# Nanobody mutations against a four helix bundle protein

The target is a four helix bundle protein from a Planctomycetota bacterium.

Target sequence: MPLASFKELIVWQRARVVVVQVYRLASIGRISRDLGFRSQIQRAAVSVMANIAEGAERDNFREFAYLLRVAKASAGELRSHLILAGDLGFCHQEDIERLEDDLVQISSMLTALIKRQVERSAYTRKA

Starting nanobody, numbered sequentially along the chain: QVQLVESGGGLVQPGGSLRLSCAASRSIGSNNLMGWYRQAPGKERESVASHLPYGIIFYADSVKGRFTISRDNAKNTVYLQMNSLKPEDTAVYYCTTPSWNEILISWGQGTQVTVSS

The predicted pose of the binder on its target:
Amino acid sequence: MPLASFKELIVWQRARVVVVQVYRLASIGRISRDLGFRSQIQRAAVSVMANIAEGAERDNFREFAYLLRVAKASAGELRSHLILAGDLGFCHQEDIERLEDDLVQISSMLTALIKRQVERSAYTRKA
Amino acid sequence: QVQLVESGGGLVQPGGSLRLSCAASRSIGSNNLMGWYRQAPGKERESVASHLPYGIIFYADSVKGRFTISRDNAKNTVYLQMNSLKPEDTAVYYCTTPSWNEILISWGQGTQVTVSS
Repeated sequence: MPLASFKELIVWQRARVVVVQVYRLASIGRISRDLGFRSQIQRAAVSVMANIAEGAERDNFREFAYLLRVAKASAGELRSHLILAGDLGFCHQEDIERLEDDLVQISSMLTALIKRQVERSAYTRKA
Repeated sequence: QVQLVESGGGLVQPGGSLRLSCAASRSIGSNNLMGWYRQAPGKERESVASHLPYGIIFYADSVKGRFTISRDNAKNTVYLQMNSLKPEDTAVYYCTTPSWNEILISWGQGTQVTVSS
């Protein structure tokens, strides 16, 4: 069955959850008072979700794979910010570890989805 | 793969109530995404209610205040309590609890809800 909407992608649903939680985390404590860090962490989180959605809206396997790679890079950036937040004592380690686990899973899902789009693109070129 | 069986649909009059159930074939963890969707004839499937990780709950604007999503982890069951039903709520209702291993949301057979006089 063809993809009706990016909302049917499980990785997008998982990214949405992470974005909401990052915004909750950023609205309290020391992060809420560090506007530069807050802006950076929120931007990275939204970028994961947004690039998955944008990629899915492209009618091109290669473009989809490219935007999924950007989303995966943003997931890595977000993980780096979360580690720093933990190191600086901005957040409880438990909150950091849970979000990191979610992002590792999202990164793994993006890798699998990217591979699928690359394979579909290669098949189309041979035809 | 988690198998899902929707039940609890039926025919009700406007203003009535129904409680939909969604039984899973194995444990539904607290970190799973759970949602209810519906599809009326000739229309696209739409999200109705979602019970997401971190205590996040979403409802479609058309059902806010009338529908309540809940879960019973001991019974591996998700519920949708539907109050003040309207004819426009008539649809096949689907539940889903996607796993990390899936690329797309998968659908069961659904349960029919019909609201008419």

All structures and outcomes here come from computation, and no binding has been measured.

## The binder's CDR3 and CDR2 loops

What does Asn101Gly do in the binder's CDR3?

Prediction: It is expected to hurt badly, and the starting design stays. Asn101 has no steady contact with the target, yet with glycine the binder has no reliable modelled placement. Contacts do not explain this, though glycine may loosen the loop in this setting.

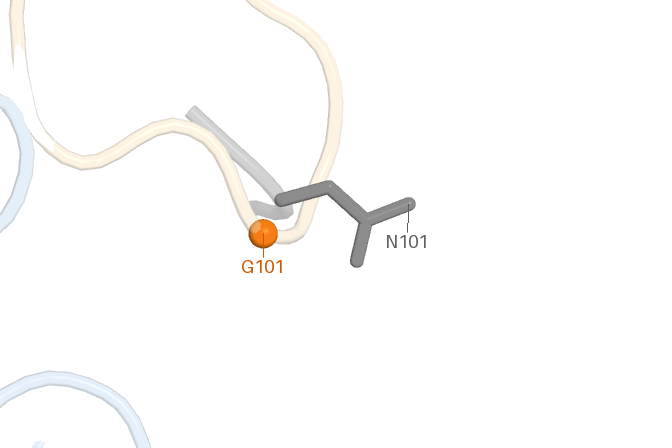
Asn101Gly, with no target residue near enough to draw; close-ups show the old side chain in gray, the new one in orange and target residues in blue. Each close-up shows one of several predicted models, with close polar atoms joined by dashes; the description keeps to bonds found in a majority of the models.

How does the binder fare with Tyr54Phe + Trp100Leu?

Prediction: The calculation strongly disfavors the pair. Tyr54 in CDR2 rests against target Val17, Gln21 and Arg98, and hydrogen bonds to target Asp102 and, through its backbone, to Arg24. Trp100 in CDR3 lies against target Arg14, Gln105 and Met109. The variant finds no convincing position. Phenylalanine lacks the hydroxyl and leucine covers less surface than tryptophan, so either could be responsible.

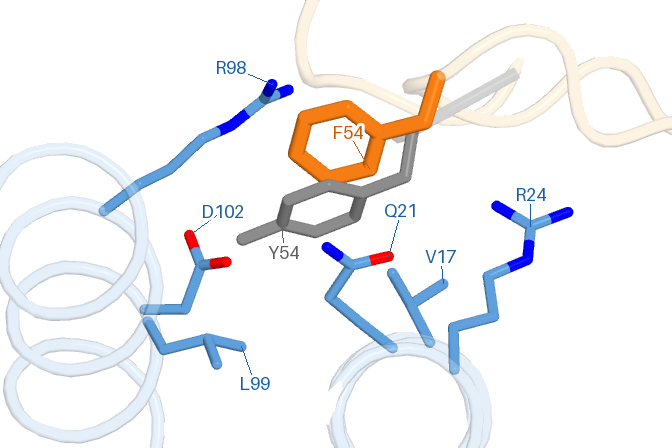
Tyr54Phe, overlaid on the earlier pose, with target Val17, Gln21, Arg24, Arg98 and Asp102.

What happens when CDR2 takes Ser50Asp + Tyr54Lys?

Prediction: These mutations are expected to hurt greatly, leaving the placement uncertain. Ser50 has no lasting target contact, and aspartate adds a charge there. Lysine could in principle pair with target Asp102, but it gives up the tyrosine ring and brings positive charge near target Arg24 and Arg98. The two effects cannot be separated.

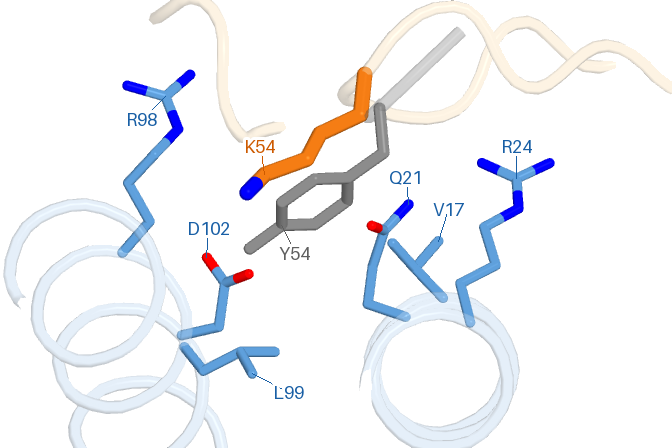
Tyr54Lys with target Val17, Gln21, Arg24, Arg98 and Asp102.

What about Leu52Trp + Ile56Gln, in the same loop?

Prediction: The pair is disfavored, so the starting design remains the best design so far. Leu52 touches target Val17, while Ile56 meets target Val20 and Arg24. The variant cannot be placed with confidence. Tryptophan may crowd this nonpolar patch of helix, and polar glutamine may cover it poorly.

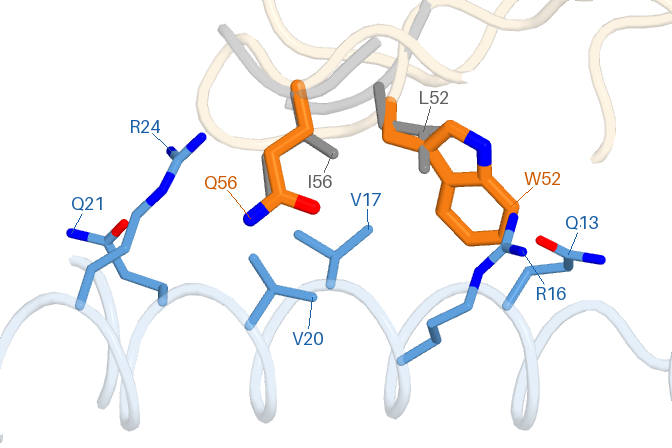
Leu52Trp + Ile56Gln, overlaid on the earlier pose, with target Gln13, Arg16, Val17, Val20, Gln21 and Arg24.

## CDR3 near target Glu8 and Ile10

How does Pro98Gly affect the binder?

Prediction: It is expected to help, and it becomes part of the best design so far. Pro98 sits against target Ile10, which glycine only grazes. Elsewhere, the binder's framework Arg45 gains a salt bridge to target Glu8. Three binder contacts go: the backbone hydrogen bond from Asn31 to target Arg14, Pro53 against target Val17, and Ile56 against target Arg24. Removing the rigid proline may let the binder settle differently, since the local packing offers no explanation for the gain.

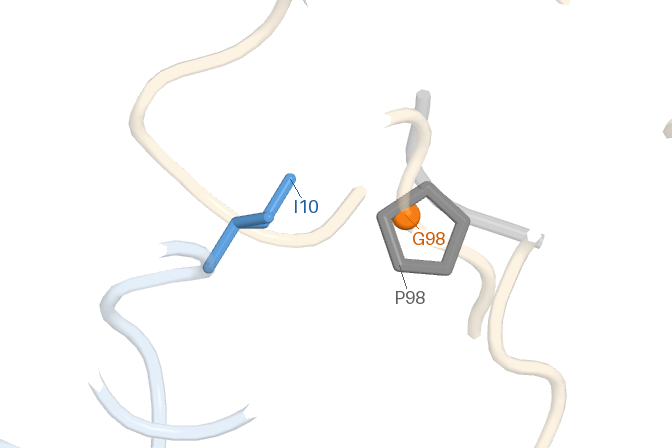
Pro98Gly beside target Ile10.

With Gly98 in place, what comes of Tyr54Asn + Ile105Met?

Prediction: The combination is strongly disfavored and is not kept. Asn54 just brushes target Val17, losing the tyrosine's hydrogen bonds and its contacts with target Gln21, Arg98 and Asp102. Binder Ile56 also loses target Val20. In CDR3, Met105 touches target Glu8 and Ile10 but lacks the backbone hydrogen bond that Ile105 makes with Glu8. The thinning of the CDR2 contacts is a plausible cause, though neither mutation is tested alone.

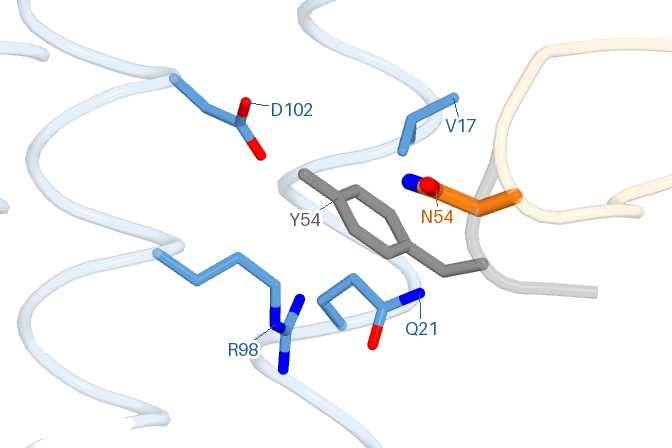
Tyr54Asn with target Val17, Gln21, Arg98 and Asp102.

What is the effect of Glu102Ala + Leu104Phe in CDR3?

Prediction: Together they are expected to hurt severely. In the best design so far, binder Glu102 only skims target Ile10 and Met109, and Leu104 lightly meets target Leu3, Glu8, Leu9 and Ile10. The variant has no dependable pose. Such light contacts explain little, although the phenyl ring may fit poorly or the glutamate may support the loop.

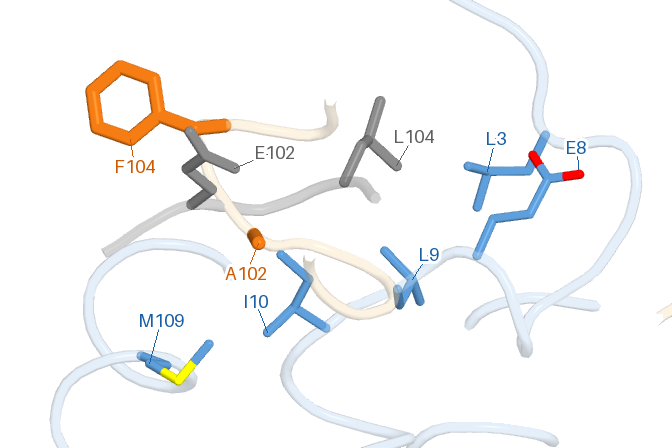
Glu102Ala + Leu104Phe, overlaid on the earlier pose, with target Leu3, Glu8, Leu9, Ile10 and Met109.

## CDR1 position 32 and CDR2 position 54

What does Asn32Tyr do in CDR1?

Prediction: The calculation disfavors it heavily. Binder Asn32 makes no steady target contact, but with tyrosine there the complex becomes uncertain. No lost contact accounts for this, and the large ring may instead disturb the loop's shape.

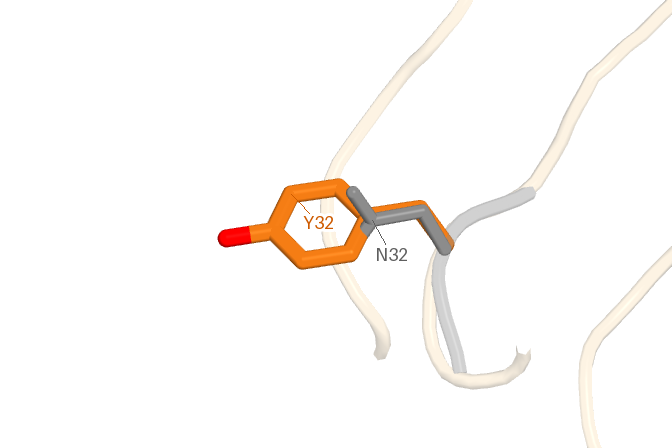
Asn32Tyr, overlaid on the earlier pose, with no target residue close enough to show.

How does Tyr54Phe + Ser99Arg compare?

Prediction: It is expected to hurt a great deal, and no clear pose emerges. Phenylalanine keeps the ring but cannot offer a hydroxyl to target Asp102. In CDR3, a small serine that grazes target Ile10 becomes a long, charged arginine, which may be hard to accommodate. The blame cannot be assigned to either mutation.

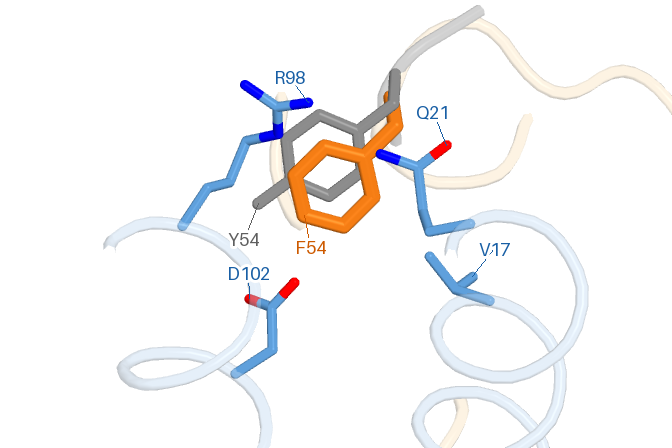
Tyr54Phe, overlaid on the earlier pose, with target Val17, Gln21, Arg98 and Asp102.

## The CDR3 backbone and the CDR2 contacts

What follows from Asn101Gly + Ile105Pro?

Prediction: The pair is favored, and both mutations join Gly98 in the best design so far. Gly101 lightly touches target Met109, where asparagine had no steady partner. Pro105 gives up the backbone hydrogen bond to target Glu8 but packs against both Glu8 and Ile10. Binder Asn31 regains its backbone hydrogen bond to target Arg14, Leu33 gains contact with that arginine, and Trp100 reaches target Asp102.

Asn101Gly alone was strongly disfavored in the starting design, so its effect may depend on Gly98 or Pro105, or the proline may outweigh it. Moving rigidity from one part of CDR3 to another could suit this surface.

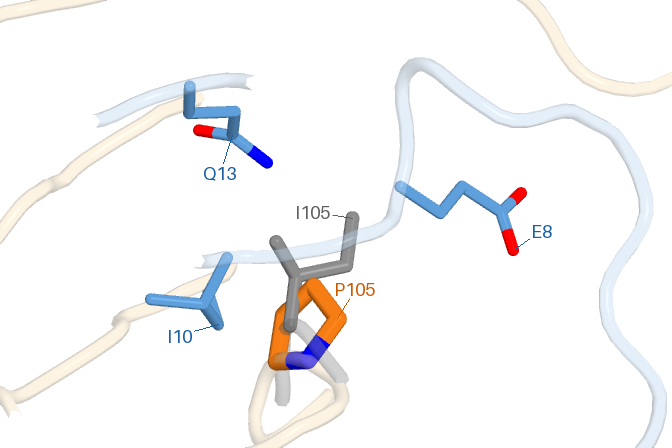
Ile105Pro with target Glu8, Ile10 and Gln13.

How does this design respond to Tyr54Phe + Gly98Asp?

Prediction: The calculation goes strongly against the pair, and the binder's position is unresolved. The hydroxyl facing target Asp102 is again removed. Binder Gly98 lightly contacts target Ile10 and Arg14. Aspartate might seem a partner for that arginine, but it also puts charge beside the isoleucine and restricts the backbone. Either mutation could account for the result.

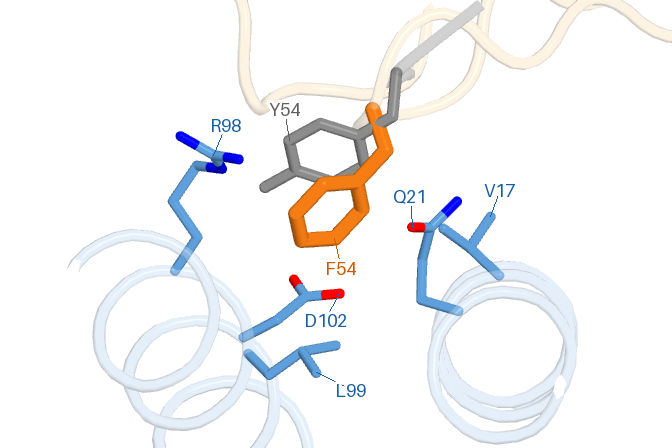
Tyr54Phe with target Val17, Gln21, Arg98, Leu99 and Asp102.

And what of Ile56Val + Gly98Phe?

Prediction: A large setback is expected, again without a trustworthy pose. Binder Ile56 covers target Val17 and Val20, and valine has less reach. Phenylalanine puts a bulky ring where glycine lies close to target Ile10 and Arg14. Crowding at position 98 is plausible, but the shorter side chain at 56 may also contribute.

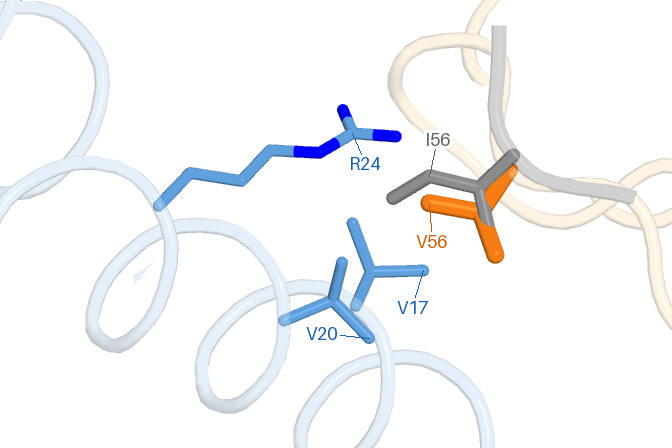
Ile56Val, overlaid on the earlier pose, with target Val17, Val20 and Arg24.

## CDR1 position 29 and the patch around target Val17

What does Gly29Thr do on its own?

Prediction: It is expected to make little difference, and the best design so far is unchanged. Neither glycine nor threonine at this CDR1 position holds a contact with the target, which fits a tolerant site outside the interface.

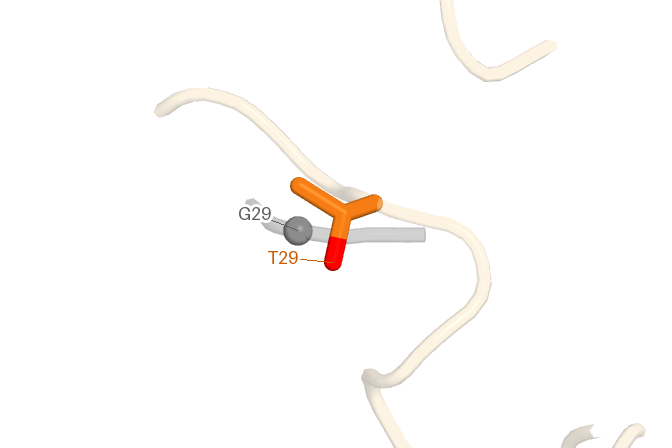
Gly29Thr, with no target residue within drawing range.

How does CDR2 take Leu52Phe + Ile56Thr?

Prediction: The pair is expected to hurt and is set aside. Phe52 keeps the contact with target Val17 and adds Gln13. Thr56 still touches Val17 and forms a hydrogen bond to target Gln21, but loses Val20, which binder Phe58 now reaches. The new contacts do not bring a better outcome. The larger ring may fit awkwardly, or the hydrogen bond may not repay the loss of isoleucine's nonpolar surface.

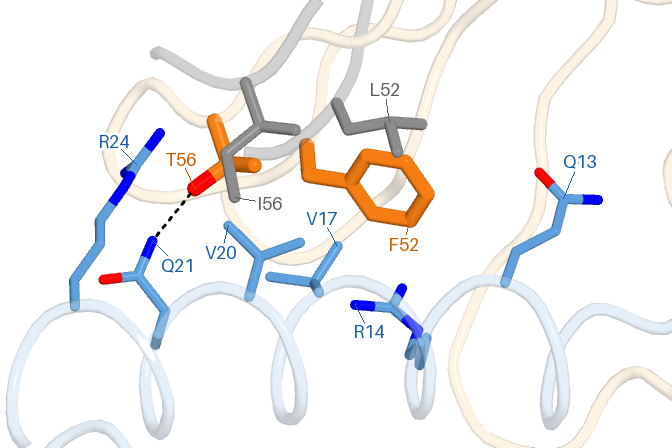
Leu52Phe + Ile56Thr with target Gln13, Arg14, Val17, Val20, Gln21 and Arg24.

What is the result of Gly29Thr + Leu52Thr?

Prediction: The calculation favors the pair, and both mutations are kept. Thr29 still has no steady target contact, while Thr52 retains the leucine's contact with target Val17. Binder Ile56 trades Val17 for target Gln21, and Phe58 gains target Val20. Binder Tyr37 loses its contact with target Glu8, and Arg45 its hydrogen bond to the backbone of target Pro2. Because Gly29Thr alone changed little, Leu52Thr probably supplies the benefit, perhaps because a smaller side chain lets CDR2 sit better against the helix.

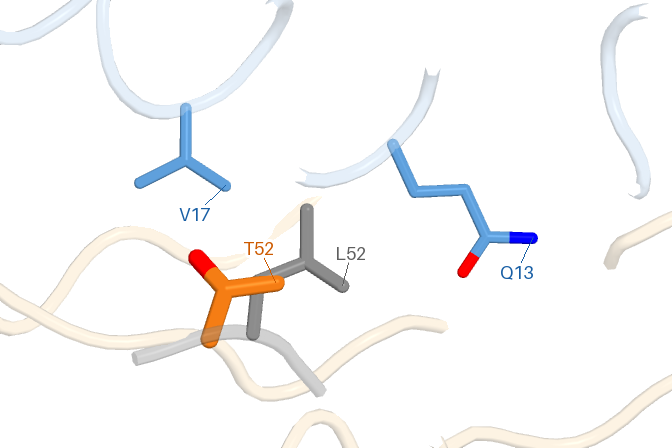
Leu52Thr with target Gln13 and Val17.

## The whole interface

The best design overall carries Gly29Thr + Leu52Thr + Pro98Gly + Asn101Gly + Ile105Pro. The calculation favors it by a wide margin over the starting design, and its modelled interface is confident.

Final sequence: QVQLVESGGGLVQPGGSLRLSCAASRSITSNNLMGWYRQAPGKERESVASHTPYGIIFYADSVKGRFTISRDNAKNTVYLQMNSLKPEDTAVYYCTTGSWGEILPSWGQGTQVTVSS

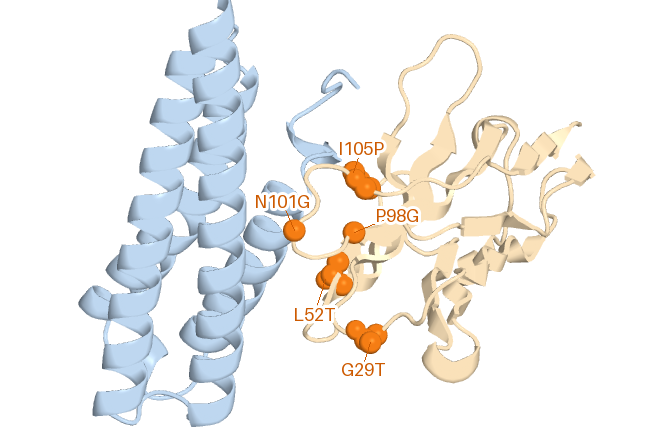
The whole final complex, with the target in pale blue, the binder in pale orange and side chains that differ from the start as orange spheres.

What does this target want from a binder?

Along the target helix bearing Val17, Val20 and Gln21, the predictions favor a compact threonine at binder position 52, with nonpolar Ile56 and Phe58 covering Val20. Tyrosine at 54 supplies both a ring for packing and a hydroxyl suited to target Asp102. Every variant replacing it is strongly disfavored, although each also carries a second mutation.

In CDR3, the favored design keeps the broad ring of Trp100 against target Arg14, Asp102, Gln105, Ile106 and Met109. Binder Ile103 makes a backbone hydrogen bond with target Ile10, while nonpolar Leu104 and Pro105 cover target Glu8 to Ile10. Glycine is favored at binder position 98, and at 101 only in the company of Gly98 and Pro105. The backbones of binder Asn31 and Gly98 hydrogen bond to target Arg14, binder Leu33 packs beside them, and framework Arg45 supplies a positive partner for target Glu8.

The predictions argue against tyrosine at binder position 32. On the weaker evidence of paired mutations, they also discourage aromatic rings at 52, 98 and 104, new charges at 50, 98 and 99, and shorter or more polar side chains at 56.